Fitting a nanobody to a HIT domain protein

The site on this HIT domain-containing protein from Candidatus Levybacteria mixes oily rings and aliphatic side chains with positively charged lysines. A binder has to cover the nonpolar surface without stranding a charged or polar group away from water.

The target sequence: MRCDICLSNSGKKRISPGKQIYNGKFWLIEHAYPSKIKGWLVIVLKKHKNVLHDLTPEEFKELSMLQHKTSILLKNEFDCKKEYIACFSEKKHYQHIHFHIIPVAKNLSDNNLGPNLFFLGGKLLPQKEIINICSRLNKNIRT

The starting nanobody, 113 residues long: QVQLVESGGGLVQPGRSLRLSCAASGYSLIYLVVAWYRQAPGKQRELVASIAFAGFTKYADSVKGRFTISRDNGKNTVYLQMNSLKPEDTAVYYCNVQDIDYWGQGTQVTVSS

Predicted structure:
């Protein structure tokens, strides 16, 4: 069965227009594409696994460290007030485990928090903007 | 190039069901806000239902409990299941992708004895 995340991880058919933000032992970090939210990141498992209960403790340890590290990165880069984390791996060709981490803008009204965030209006980010974000985050996540 | 194709409209008796489809090509709908709107003659276009990231949904009060919006990830298609149809549901139904402000051509739903 085709896995579009595996194709992207190998570089054969990249999903994100930007470079990988982080290349760890078990996980990669990418910018979501398409996206209307600057800093919507995806922490993507390198190995093809479709369910959380198949992950090793070591994979979870690195995931936890990366979730903390990216939370700090997003606060520093985008001045977000919160970060939402979710793992939904049900899409055909995208069942490969990946975790979203999504910055919540500081100035959003209470009515736009939680699931309502995903209904906000706005235009998709241009590819050039995602490319620039990825390069900046790649540099800054290493410090 | 993005294309949206609505289908599934028709003439039905009150109390019956229809399922509308909005199939997209050229663009993945999966992380986007896809909505169904409707416009009856002489009325303004109104939001009926929308679906967003992770399957979060919203509904107009007039259709809650009767209509269900859903997404088929494998077919890049969004559905509107319309149950317990009323004459007041008669309208042209439009599929909209909010993030790119793109609209389908519409499909007529007529609920009449």
């Amino acid at each position: 069965m085709r896995c579009d995340i595996c194709l992207s991880n190998s570089g054969k058919k990249r999903i994100s227009p930007g470079k990988q933000i982080y290349n760890g032992k078990f996980w990669l970090i990418e910018h979501a594409y398409p996206s209307k939210i600057k800093g919507w990141l995806v922490i993507v498992l390198k190995k093809h696994k479709n369910v959380l209960h198949d992950l090793t403790p070591e994979e979870f340890k690195e995931l936890s460290m990366l979730q903390h590290k990216t939370s700090i990165l997003l606060k520093n880069e985008f001045d977000c007030k919160k970060e939402y984390i979710a793992c939904f791996s049900e899409k055909k060709h995208y069942q490969h485990i990946h975790f979203h981490i999504i910055p919540v803008a500081k100035n959003l009204s209470d009515n736009n928090l939680g699931p309502n965030l995903f209904f906000l209006g706005g235009k998709l980010l241009p590819q050039k903007e995602i490319i620039n974000i990825c390069s900046r985050l790649n540099k800054n996540i290493r410090t | 190039q993005v294309q949206l194709v609505e289908s599934g409209g028709g003439l039905v008796q009150p109390g019956r069901s229809l399922r509308l489809s909005c199939a997209a090509s050229g663009y993945s709908l999966i992380y986007l806000v896809v909505a169904w709107y409707r416009q009856a003659p002489g009325k303004q276009r109104e939001l009926v239902a929308s679906i967003a990231f992770a399957g979060f949904t919203k509904y107009a009060d007039s259709v809650k409990g009767r209509f269900t919006i859903s997404r088929d990830n494998g077919k890049n298609t969004v559905y509107l299941q319309m149950n317990s149809l009323k004459p007041e549901d008669t309208a042209v139904y439009y599929c909209n992708v909010q993030d790119i402000d793109y609209w389908g051509q519409g499909t007529q739903v007529t609920v009449s004895s």

Numbering runs sequentially along each chain and follows no antibody scheme. All structures and binding outcomes here come from computer prediction, not measurement. Mutations are always in the binder, and the starting design is the first running best.

Is the Y27R+F56R design predicted to bind more tightly than the running best? No, far less tightly. In the starting binder, Tyr27 in CDR1 rests on target Leu124, and Phe56 in CDR2 covers target Pro115, Phe118 and Phe119. With arginines there, no reliable complex emerges. Positive charges probably suit these oily surfaces poorly, though either mutation could be responsible.

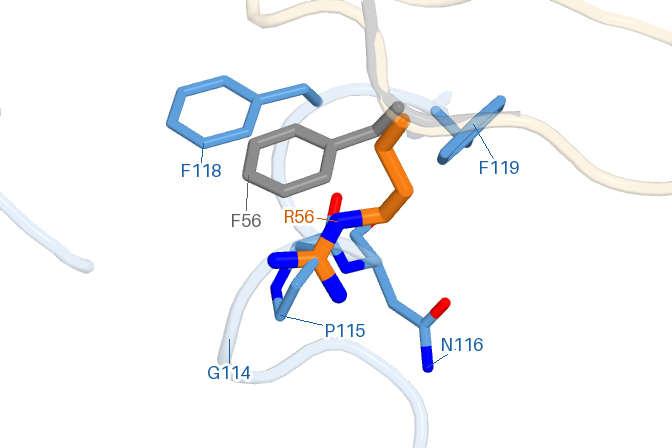
F56R overlaid on the earlier pose near target Pro115, Phe118 and Phe119, with the old side chain gray, the new one orange and target residues blue. In every panel, a dashed line is a polar contact in that particular model; the discussion ignores those that don't recur across predictions.

True or false: F53P+D99N strengthens predicted binding. False; it becomes much weaker, and the binder's placement is uncertain. Its Phe53 in CDR2 normally nestles among target Trp40, Phe88, His100 and Phe118, while its Asp99 in CDR3 touches target Leu124 and forms a salt bridge with Lys36. Proline likely cannot fill the ring's space, and neutral asparagine cannot form a salt bridge.

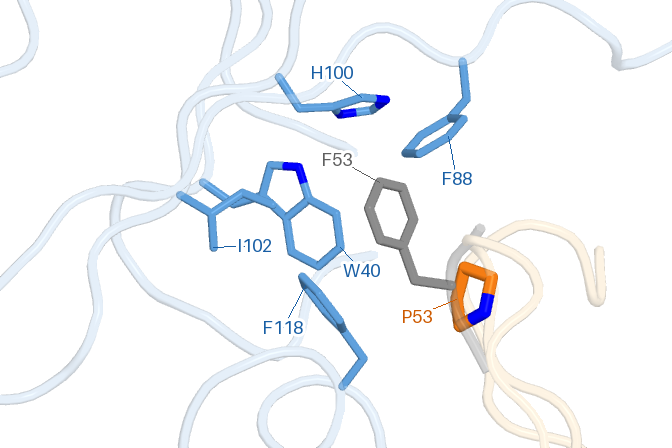
F53P overlaid on the earlier pose among target Trp40, Phe88, His100 and Phe118.

Does F53I+D99Q bring about stronger binding in the model? No, binding weakens sharply, with no dependable arrangement of the chains. Isoleucine keeps binder position 53 oily but lacks a flat ring, and glutamine leaves target Lys36 without its charged partner. Both positions change together again, so their effects cannot be separated.

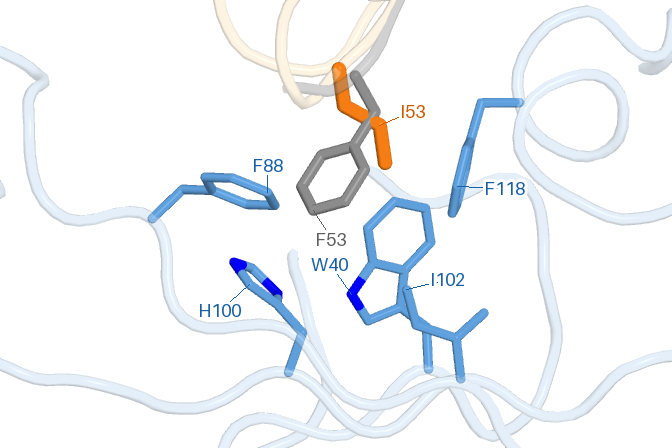
F53I overlaid on the earlier pose among target Trp40, Phe88, His100 and Phe118.

Would Y31L+D99E hurt how this binder sticks to the target? No, it is predicted to help, and this design becomes the running best. In CDR1, binder Tyr31 lay against target His100, whereas Leu31 meets Trp40. Binder Glu99 retains the Lys36 salt bridge and Leu124 contact, and adds a backbone-to-backbone hydrogen bond with target Leu124. The longer acid may let the loop settle while keeping its charge paired, but leucine could equally deserve the credit.

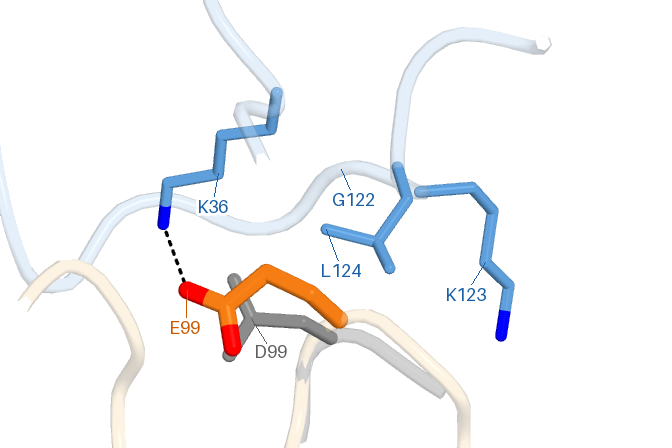
D99E beside target Lys36, Lys123 and Leu124.

With Y27S+V34T, is predicted binding tightened or loosened? Tightened, by the look of it, and both mutations carry forward into a new running best. Binder Tyr27 lay across target Pro34 and Leu124, while Ser27 only grazes Pro34. Neither valine nor threonine at binder position 34 in CDR1 touches the target consistently. The contacts do not explain this gain.

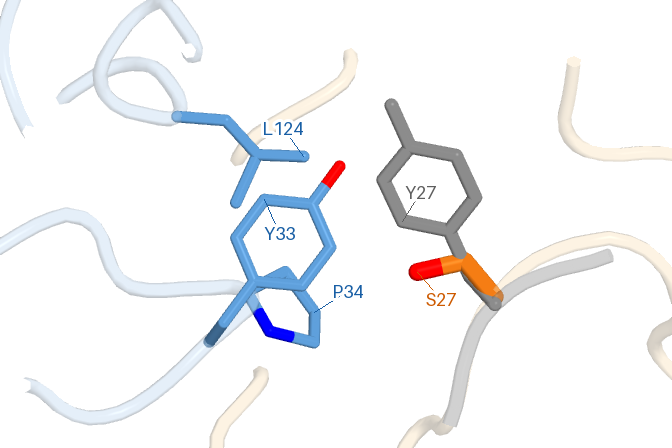
Y27S near target Tyr33, Pro34 and Leu124.

If L31I+K58R were the only difference from the running best, would predicted binding remain the same? No, it would decrease. Binder Ile31 still meets target Trp40, and Arg58 in CDR2 preserves the lysine's hydrogen bond to target Asn116 and contact with Phe119. Elsewhere, however, binder Ser28 loses a hydrogen bond to target Lys91, and binder Glu99 loses its backbone bond to Leu124. Similar side chains with different shapes may shift the fit enough to disturb other contacts.

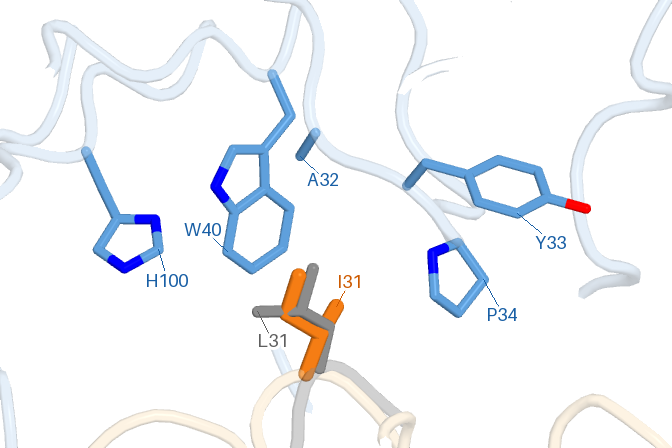
L31I near target Pro34, Trp40 and His100.

Is the F56I+D101E design expected to bind more tightly than the running best? No, less tightly. Binder Ile56 touches the same target residues as the phenylalanine, and Glu101 in CDR3 reaches target Lys123, where aspartate had no lasting contact. Binder Gln98 gains hydrogen bonds to target Gly122 and touches Leu124, but gives up its bond to the Phe119 backbone. The binder's Ser28 also loses target Lys91, and its Phe53 loses a contact with Ile102. The new contacts apparently do not repay the losses.

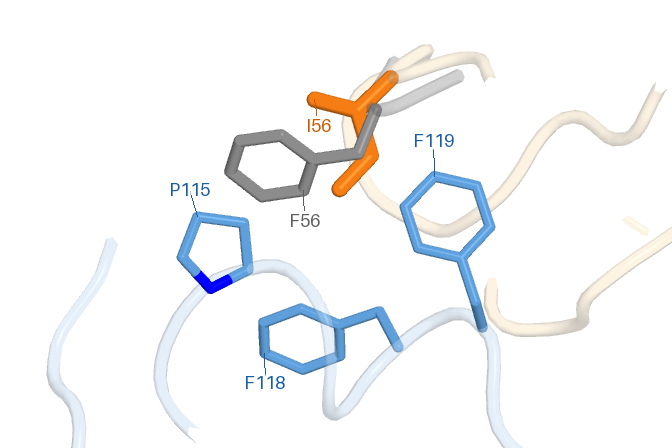
F56I against target Pro115, Phe118 and Phe119.

True or false: S28G+S50W strengthens computed binding. False; it gets far weaker, and no convincing complex forms. Glycine removes the CDR1 hydroxyl with which binder Ser28 can bond to target Lys91. Binder Ser50 in CDR2 only brushes target Phe119, but a light contact need not mean spare room, and tryptophan may be too bulky there.

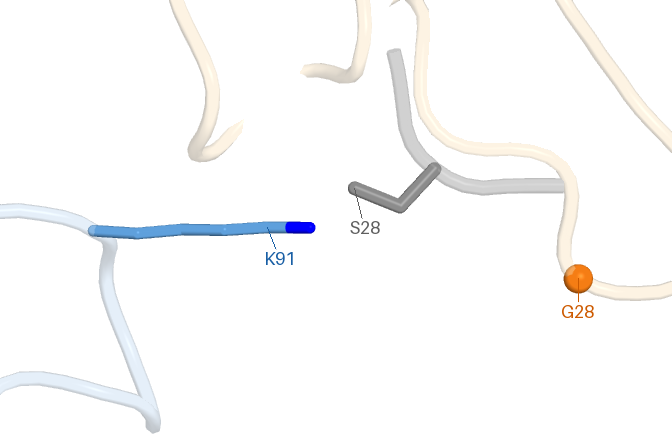
S28G overlaid on the earlier pose beside target Lys91.

Does E99W+D101Q bring about stronger predicted binding than that of the running best? No, binding weakens greatly, and the binder has no clear placement. Its Asp101 had no regular target partner, whereas its Glu99 engaged both target Lys36 and Leu124. Losing that salt bridge is the likelier cause, consistent with the earlier neutral replacements at position 99, although none was tested alone.

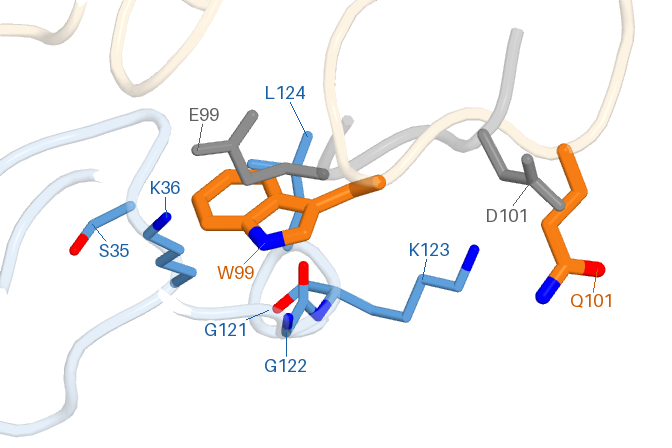
E99W+D101Q overlaid on the earlier pose near target Lys36, Lys123 and Leu124.

Would S28T+A52S hurt binding? Yes, it is predicted to hurt badly, leaving the complex poorly defined. Threonine keeps a hydroxyl at binder position 28, but its extra methyl might upset the bond to target Lys91. Binder Ala52 in CDR2 sits against target Phe118 and Phe119, where serine's hydroxyl would plausibly lose water without finding a good partner.

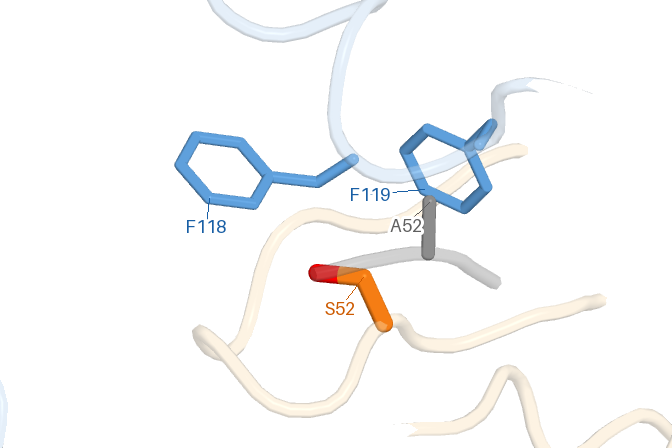
A52S beside target Phe118 and Phe119.

With F53P+F56T, is modelled binding tightened or loosened? Loosened considerably, with no trustworthy docking. In the running best, binder Phe53 contacts target Trp40, Ala86, Phe88, His100, Ile102 and Phe118, and binder Phe56 covers the neighboring Pro115, Phe118 and Phe119. Removing both rings probably strips out much of the hydrophobic interface. The acid at binder position 99 is intact here, so it is not enough by itself.

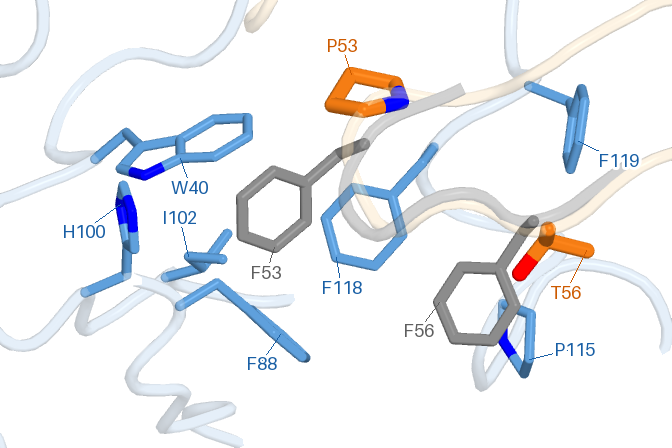
F53P+F56T overlaid on the earlier pose near target Trp40, Phe88, Pro115, Phe118 and Phe119.

If L31F+L32E were the only change, would predicted binding remain the same? No, it would fall steeply. Binder Phe31 reaches target His100 as well as Trp40. Its neighbor Glu32 trades leucine's contact with target Pro34 for a salt bridge with Lys91, and the binder's framework Asn73 picks up target Glu90. Yet binder Phe53 loses target Ile102, and binder Gln98 and Glu99 lose hydrogen bonds to the backbone of Phe119 and Leu124, respectively. Local gains in CDR1 seem to come at the expense of the other loops.

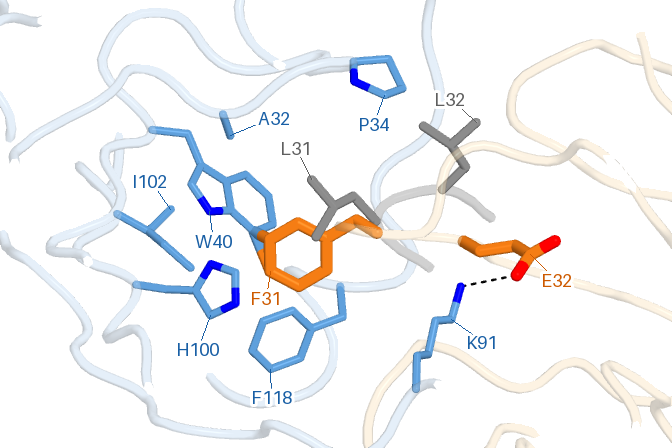
L31F+L32E near target Pro34, Trp40, Lys91 and His100.

Is the S27Y+I30E design predicted to bind more tightly than the running best? Yes, more tightly, and it takes over as the running best. The restored binder Tyr27 covers target Pro34 and Leu124 again. In the same loop, Ile30 leaned on target Lys91, while Glu30 only skims Phe88 and Lys91. The ring's coverage may help, as may a negative charge near lysine, though no salt bridge appears. Since paired changes both removing and restoring Tyr27 fare better, its own contribution is unresolved.

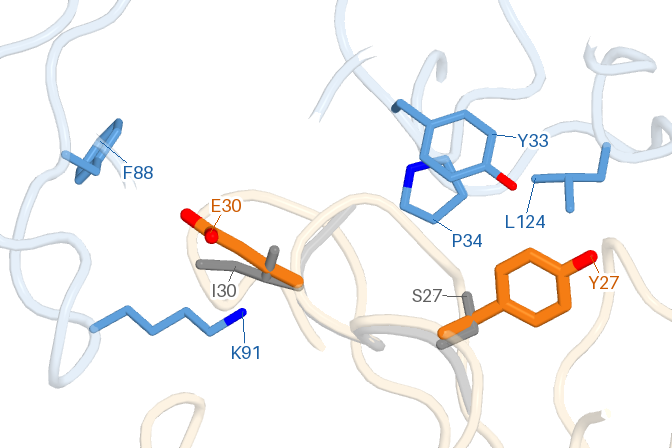
S27Y+I30E near target Pro34, Phe88, Lys91 and Leu124.

True or false: S28N+K58N strengthens predicted binding. False; binding gets weaker. Binder Asn28 still touches target Lys91 but lacks serine's hydrogen bond. Binder Asn58 still touches target Phe119 but lacks lysine's bond to Asn116, perhaps because it is too short. Being polar is apparently not enough without the reach and geometry to meet a partner.

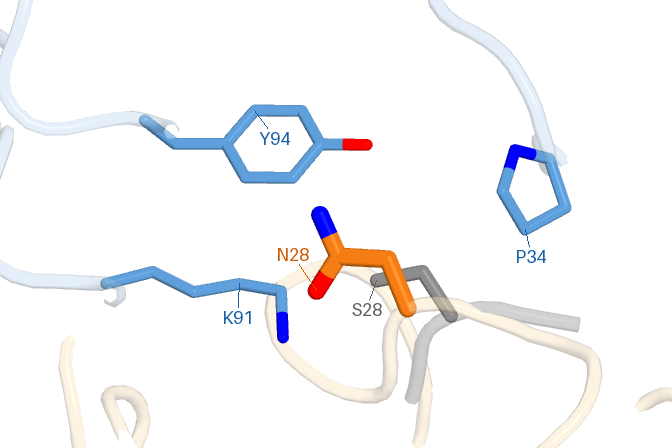
S28N near target Pro34, Lys91 and Tyr94.

Does L31S+F56L bring about stronger binding in the model? No, binding weakens greatly. Binder Ser31 exchanges leucine's contact with target Trp40 for a hydrogen bond to the Pro34 backbone, and binder Leu32 loses Pro34. Binder Phe53 gains target Phe88 but loses Ala86. Binder Leu56 keeps the phenylalanine's partners, as isoleucine did, but may cover them less fully. One new hydrogen bond probably cannot offset the reduced nonpolar packing.

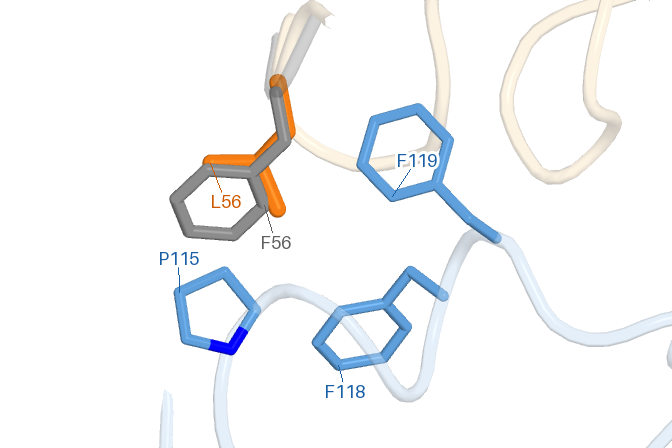
F56L against target Pro115, Phe118 and Phe119.

The best design overall comes from the S27Y+I30E step. It differs from the start by I30E+Y31L+V34T+D99E, has a confidently modelled interface, and is predicted to bind far better.

Its sequence: QVQLVESGGGLVQPGRSLRLSCAASGYSLELLVTAWYRQAPGKQRELVASIAFAGFTKYADSVKGRFTISRDNGKNTVYLQMNSLKPEDTAVYYCNVQEIDYWGQGTQVTVSS

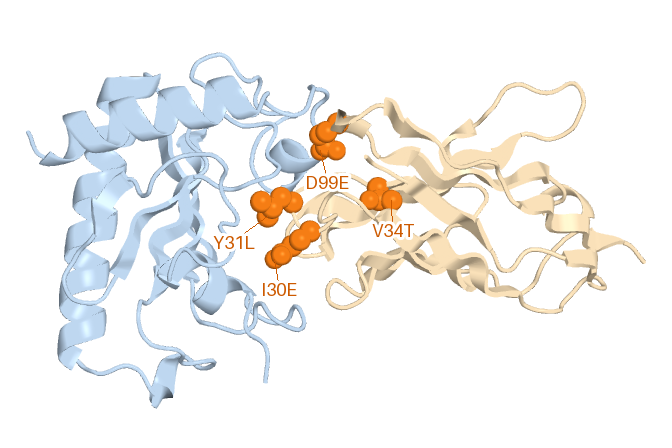
The whole final complex, with the target pale blue, the binder pale orange and side chains that differ from the start as orange spheres.

Because mutations came in pairs, preferences at single positions remain inferences. The predictions favor a nonpolar center, with binder Phe53 among target Trp40, His100 and Phe118, and binder Phe56 and the small Ala52 against target Phe118 and Phe119. They also favor leucines at binder positions 31 and 32, facing target Trp40 and Pro34. Binder position 27 accepts tyrosine or serine, and the best design has glutamate at 30 and threonine at 34, both with little or no target contact.

Around that center, the predictions favor precisely placed polar groups: an acid at binder position 99 for target Lys36, Ser28 for target Lys91, Lys58 for target Asn116, and Gln98 for the backbone of target Phe119 and Leu120. They argue against replacing the CDR2 phenylalanines, neutralizing position 99, adding bulk at position 50, putting polar groups against the target's aromatic patch, or gaining a new contact at the cost of established ones.